Mutations in a minibinder against a Leotiomyceta peptidylprolyl isomerase

This site on a peptidylprolyl isomerase from Leotiomyceta combines an aromatic, water-avoiding pocket with a border of polar and charged groups. A binder has to cover the nonpolar surface while replacing the hydrogen bonds that the border gives up with water. All structures and outcomes described here are computed predictions, plausible but not checked by experiment.

Target sequence: MKATFFVAAAVLGLASAGELKIDVTRKVKCERKTKAGDSVAMHYRGTLQDTGKQFDASYDRGQPFRFNLGSGQVIKGWDQGLLDMCIGEKRTLTIPPEFGYGERGIGPIPGGATLVFETELLSIDGVETPEKIEEVEDEAKEAEDVPAEETKEEEEGKSEL

Starting binder, 63 residues: NKEEEFKKKFKEVMKKNVEEYKSKGLSAEKLFRDNYILAIAPLMDEFGIDPEKAKEFAKSLFQ

Backbone model:
């Protein structure tokens, strides 16, 4: 008689695996992108993912934040999420606690919090800021707002005379 | 030790921000609050520095 011990280790539960999510929200064409060791200036707005409550924003101060990228001067989510970034580019970083402030939190950030940072690269020290930022945002955005302007009579399928 | 390393690194990281805040007549308390999450908190965590001590040090950079 065969033992029916079966290890159904199907752990569908909880992959509480936090991963750094990087969404480019304003794409820019450039040749010189950020790399580790760069001194950069950023604007940002930070919110808690679960509540949407802002805990910090450089925009409210008119003062960009300056730091050395990839040097451990900021949380891991920033050091990893702001590499390969063009001047003028914007990114939204979704930063799980492992890439942020962990289970302890800090100040207005509770332990275990996932953070959402809207970021904008303003400059890289020693790199000339382009006179014109070559933004690359086209079809995807325009496809989103079609119904307002050109649906009017193009297709008189509505046939309302 | 860790506190002195913290102070050294804090000055290095915040140098340009301190200069700019002082030139605009802004306070050390505002600088600390404005830069707490991104720059100051990671340093405090790395070196085990209490927020009150970090705030006192920030004030000392403004006189």
């Amino acid at each position: 008689m065969k033992a029916t011990f079966f290890v159904a280790a199907a752990v569908l539960g909880l992959a509480s695996a936090g991963e750094l999510k990087i969404d480019v929200t304003r794409k820019v064409k450039c040749e010189r992108k950020t790399k580790a060791g760069d001194s950069v200036a950023m604007h940002y707005r930070g919110t808690l993912q679960d509540t949407g409550k802002q805990f910090d924003a450089s925009y409210d101060r008119g003062q960009p934040f300056r730091f050395n990228l990839g040097s451990g001067q900021v949380i891991k989510g920033w050091d990893q999420g702001l590499l390969d970034m063009c001047i003028g580019e914007k990114r939204t970083l979704t930063i799980p606690p492992e890439f942020g402030y962990g289970e302890r939190g800090i100040g207005p950030i509770p332990g275990g919090a996932t953070l959402v940072f809207e970021t904008e690269l303003l400059s890289i020290d020693g790199v000339e800021t382009p006179e014109k930022i070559e933004e690359v945002e086209d079809e995807a955005k325009e496809a989103e707002d079609v119904p307002a302007e050109e649906t009017k009579e193009e297709e008189e399928g509505k046939s309302e005379l | 030790n860790k506190e002195e390393e913290f102070k050294k690194k804090f000055k290095e990281v915040m140098k340009k921000n301190v200069e700019e805040y002082k030139s605009k007549g802004l306070s050390a308390e505002k600088l600390f609050r404005d830069n707490y999450i991104l720059a100051i908190a990671p340093l405090m965590d790395e070196f085990g520095i209490d927020p009150e001590k970090a705030k006192e040090f920030a004030k000392s950079l403004f006189q």

Mutations are always in the binder, and each mutant is made from and compared with the best design so far.

1. With K to E at position 9, predicted affinity is essentially unchanged. In the binder's first helix, K9 only grazes target Q73, and E9 has no lasting contact, so charge probably matters little here. The starting design is retained.

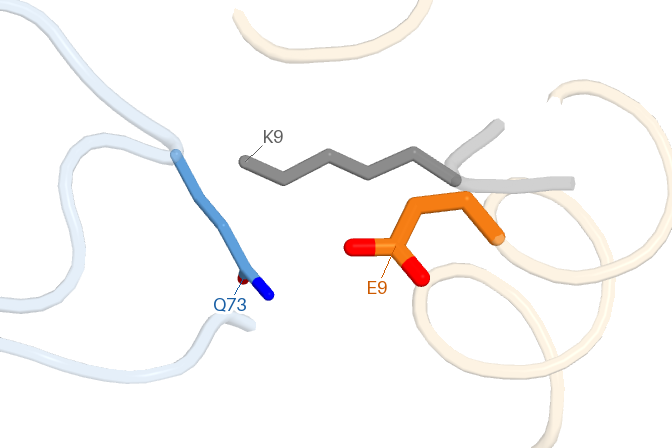
K to E at position 9 near target Q73, with the old side chain gray, the new one orange and target residues blue. Each close-up shows one of several predicted models, with close polar atoms joined by dashes; the description keeps to bonds found in a majority of the models.

2. This mutant combines K to E at position 16, A to T at 39 and D to H at 45, and is predicted to bind better. Position 16 trades repulsion from target R66 for a salt bridge, while its bridge to target D125 becomes a like-charge encounter. Loop residue T39 keeps the contact with target F65, and H45, in the third helix, newly reaches target I106. Their contributions cannot be separated, and all three are carried forward.

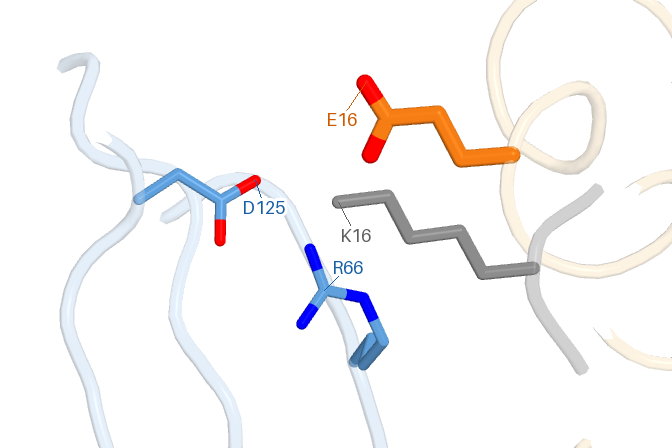
K to E at position 16, with target R66 and D125.

3. After Y to F at position 36 and I to R at 37, computed binding goes down. In the binder's loop, F36 still touches target I106. R37 preserves the backbone hydrogen bond to target Y101 but loses packing against Y101 and I109. A charge may suit this largely nonpolar patch poorly, though it is not tested alone. Both mutations are dropped.

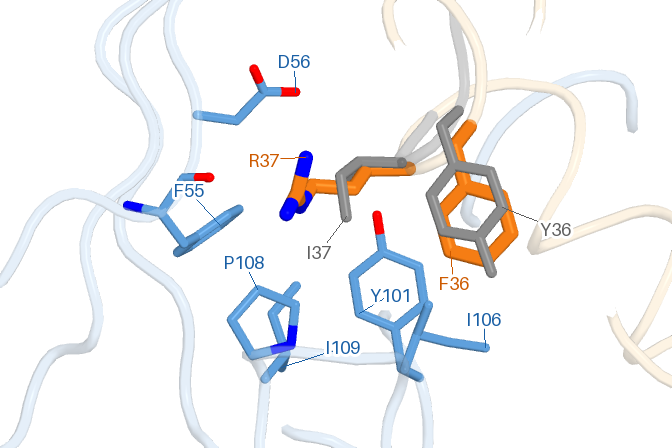
I to R at position 37 and Y to F at 36, with target F55, Y101, I106 and I109.

4. Changing A to L at position 41 increases predicted affinity. Both residues contact target I106 from the third helix, but leucine probably covers more of it. Binder E16, N17 and E20 also gain polar contacts with target S39, Q73 and R66, respectively, while binder I37 loses packing against target Y101. This becomes the best design so far.

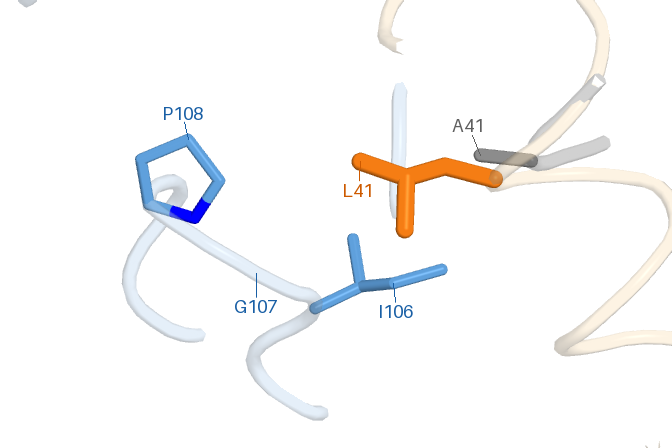
A to L at position 41, with target I106, G107 and P108.

5. With I to V at position 37, L to A at 38 and H to R at 45, predicted affinity falls sharply. The model cannot place this binder reliably. Binder L38 previously sat among target Y44, F65, I75, W78 and F117, and shortening it and its neighbor may leave the pocket underfilled. The mutations are discarded.

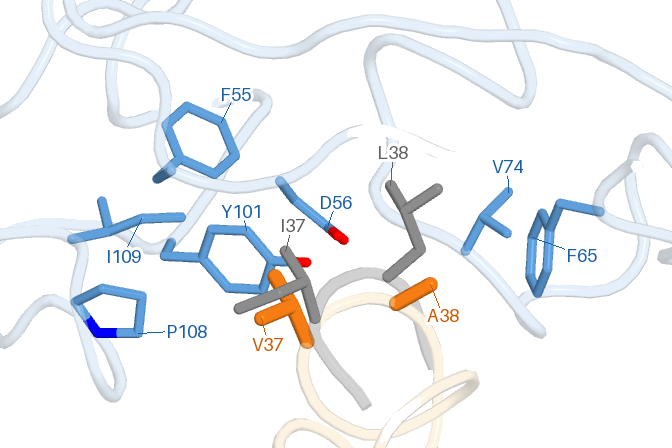
L to A at position 38 and I to V at 37, with target F55, F65 and V74.

6. The mutant with I to M at position 37 and L to K at 41 is a far poorer predicted binder. M37 exchanges target F55 for I109, and K41 brings a charge beside nonpolar target I106. Either could be costly, and neither is kept.

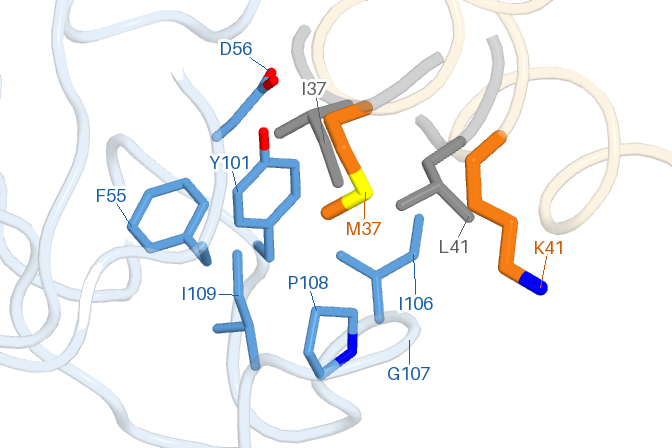
I to M at position 37 and L to K at 41, with target F55, I106 and I109.

7. Together, V to A at position 13, E to K at 16 and L to F at 38 make computed binding go down steeply. No dependable arrangement emerges. Phenylalanine may crowd the pocket, but the mutations also shrink the side chain touching target Q73 and replace the hydrogen-bonding partner of target S39 and N68. All are discarded.

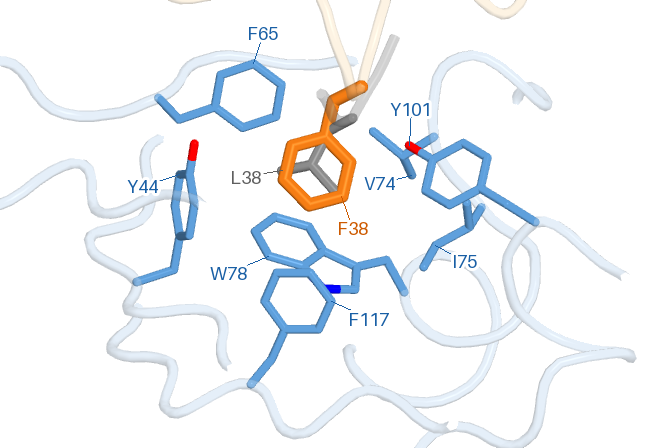
L to F at position 38, with target Y44, F65, W78 and F117.

8. With N to L at position 17, the design is predicted to bind much worse, and its placement becomes uncertain. From the first helix, N17 hydrogen-bonds to target Q73 and the backbone of R66. Leucine is similar in size but cannot make these bonds, which suggests that the amide matters. N17 stays.

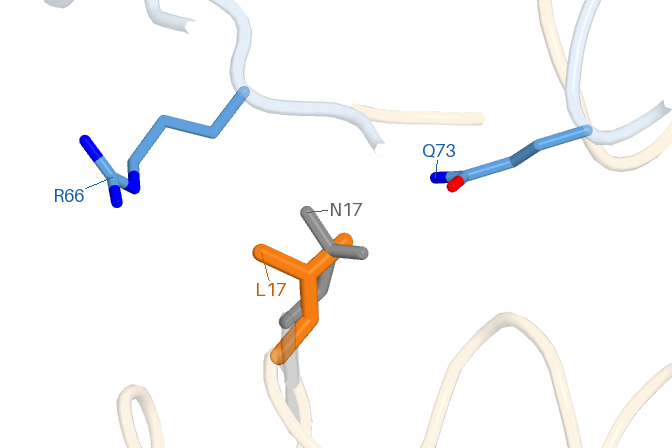
N to L at position 17, with target R66 and Q73.

9. E to Y at position 20 leaves predicted affinity about level. Binder E20 forms a hydrogen bond with target Q63 and a salt bridge with R66, whereas Y20 lies against R66. An aromatic ring beside arginine may compensate for the lost polar contacts. The best design so far is unchanged.

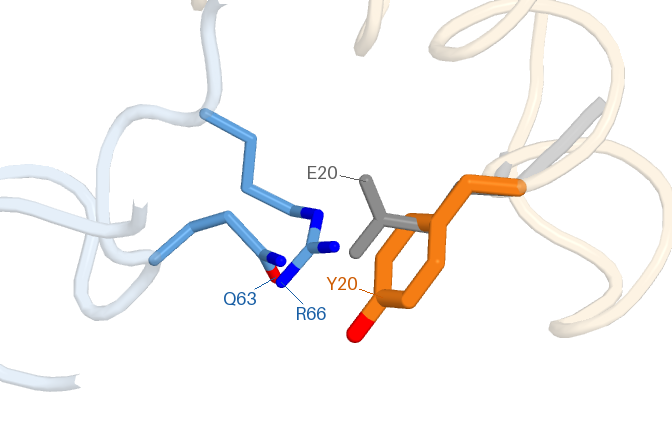
E to Y at position 20, with target Q63 and R66.

10. Combining E to K at position 16, L to I at 38 and H to K at 45 gives a poorer predicted binder. K16 pairs with target D125 but loses the bonds to S39 and N68. I38 remains in the pocket, touching target V74 instead of I75, and K45 leaves target I106 for the backbone of Y101. The new contacts apparently fail to offset the losses, and none of the mutations is kept.

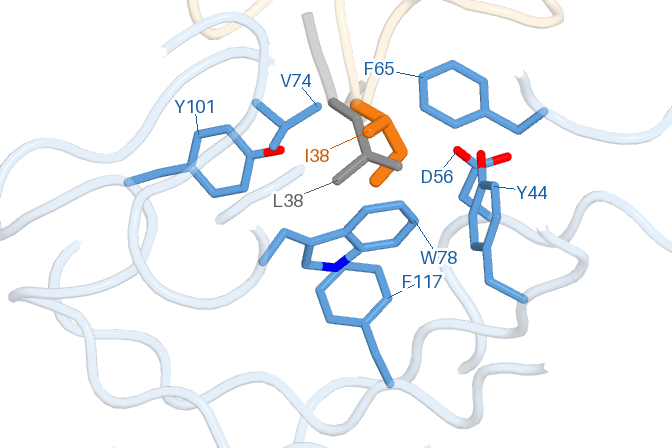
L to I at position 38, with target Y44, F65, V74 and W78.

11. On changing P to G at position 42, predicted affinity decreases greatly. Binder P42 rests against target Y101, whereas G42 merely brushes I106, and binder L38 loses target I75. Proline probably supplies both nonpolar surface and rigidity early in the third helix. It is retained.

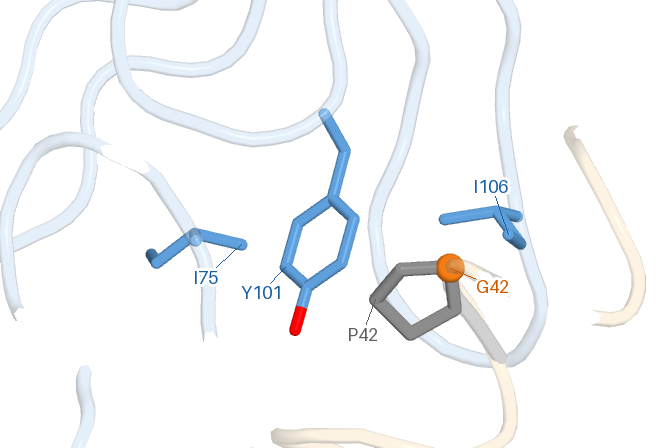
P to G at position 42, with target I75, Y101 and I106.

12. D to N at position 34 with I to L at 37 is predicted to bind far worse. In the second helix, N34 still hydrogen-bonds to target R61 but cannot form the salt bridge. L37 shifts from target D56 and P108 toward Y101 and I109, and binder N17 and T39 lose bonds to target Q73. Lost charge or altered shape could be responsible, and both mutations are dropped.

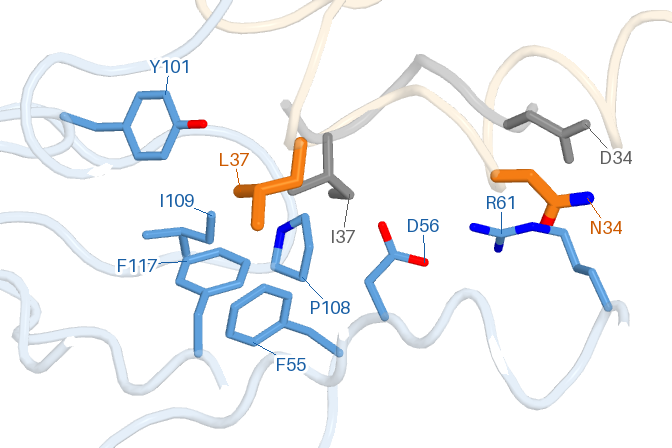
I to L at position 37 and D to N at 34, with target D56, R61 and Y101.

13. For E to I at position 20, computed binding goes down markedly. I20 scarcely reaches target R66, and binder N17 loses its bonds to target R66 and Q73. Unlike glutamate or tyrosine, this short, branched side chain seems unable to engage the arginine. E20 stays.

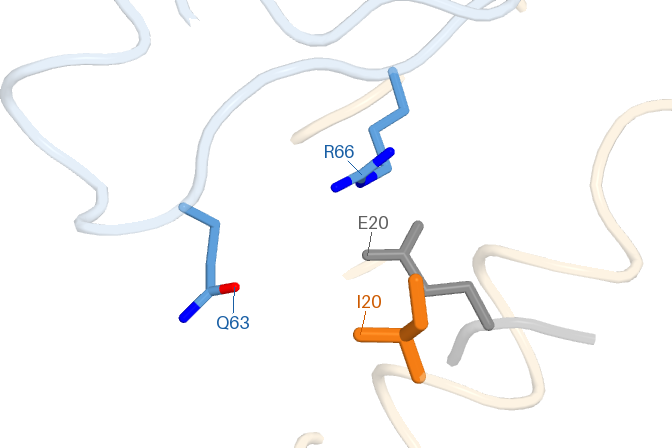
E to I at position 20, with target Q63 and R66.

14. L to F at position 41 brings a large fall in predicted affinity. F41 keeps target I106 and adds Y101, while binder H45 moves from I106 to target R104. The contacts alone do not explain so large a loss, though the rigid ring may fit less well. L41 stays.

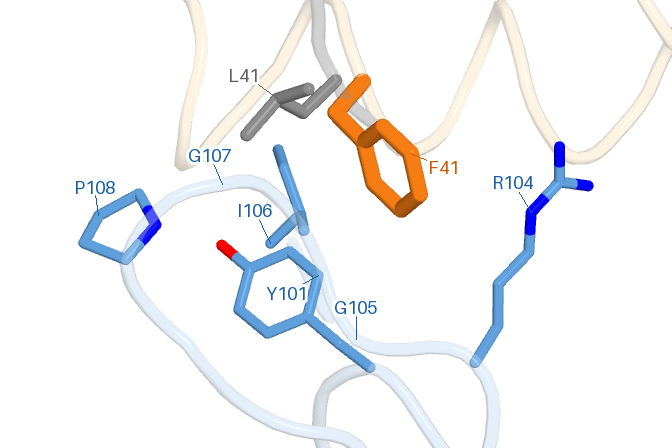
L to F at position 41, with target Y101, R104 and I106.

15. With L to H at position 38, L to N at 41 and P to E at 42, the mutant is a much poorer predicted binder. Its position on the target is unresolved. Polar groups replace the nonpolar side chains facing the target's pocket, I106 and Y101, probably making burial costly. All are discarded.

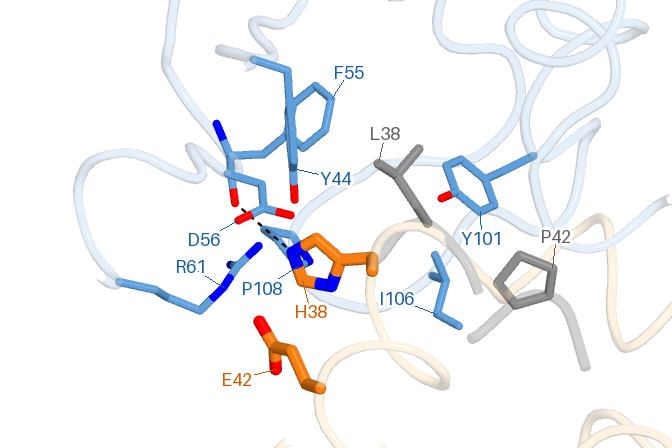
L to H at position 38 and P to E at 42, with target Y44 and Y101.

16. After N to S at position 17, L to M at 26 and K to R at 30, predicted affinity falls steeply. M26 makes firmer contact with target Q63, and R30 preserves a bond to the backbone of target R61. S17, however, loses asparagine's hydrogen bonds, a plausible cause given mutant 8. None is carried forward.

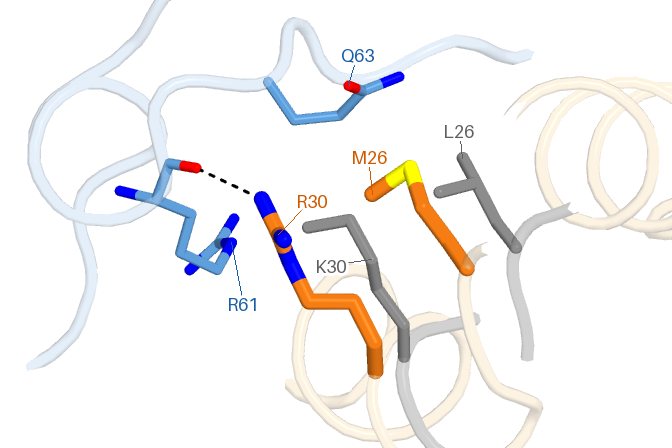
K to R at position 30 and L to M at 26, with target R61 and Q63.

17. With E to D at position 16 and L to W at 26, predicted affinity rises. D16 gives up the bonds to target S39 and N68, while loop residue W26 settles against target Q63, which L26 hardly touched. Binder Y21, K30 and D34 gain hydrogen bonds to Q63, although K30 releases the backbone of target R61. This reorganization may explain the gain, but neither mutation is isolated. Both are kept.

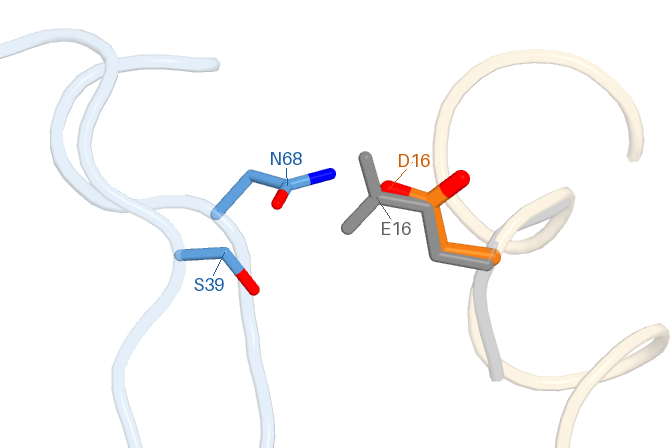
E to D at position 16, with target S39 and N68.

Mutant 17 is the best overall, with a confidently modelled interface and much higher predicted affinity than the starting design. It carries D16, W26, T39, L41 and H45.

Final binder: NKEEEFKKKFKEVMKDNVEEYKSKGWSAEKLFRDNYILTILPLMHEFGIDPEKAKEFAKSLFQ

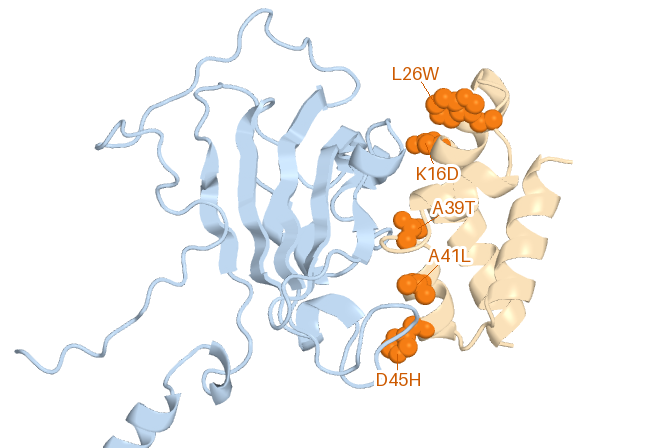
The final complex, with the target pale blue, the binder pale orange and side chains that differ from the start as orange spheres.

The predictions favor a closely fitted nonpolar core: binder I37 against target F55 and P108, L38 in the aromatic pocket, L41 against target I106, and P42 against target I75 and Y101. Single mutations support leucine over alanine or phenylalanine at 41, and proline over glycine at 42. Evidence for 37 and 38 comes only from combined mutations.

Around this core, the predictions favor an amide at binder position 17 for target Q73 and the R66 backbone, and glutamate or tyrosine at 20 for R66. With less certainty, they favor aspartate at 34 for target R61, an acid at 16, and W26 with hydrogen-bonding neighbors around target Q63. They argue against polar or charged replacements in the core, changes to its size or shape, and aliphatic side chains at 17 or 20.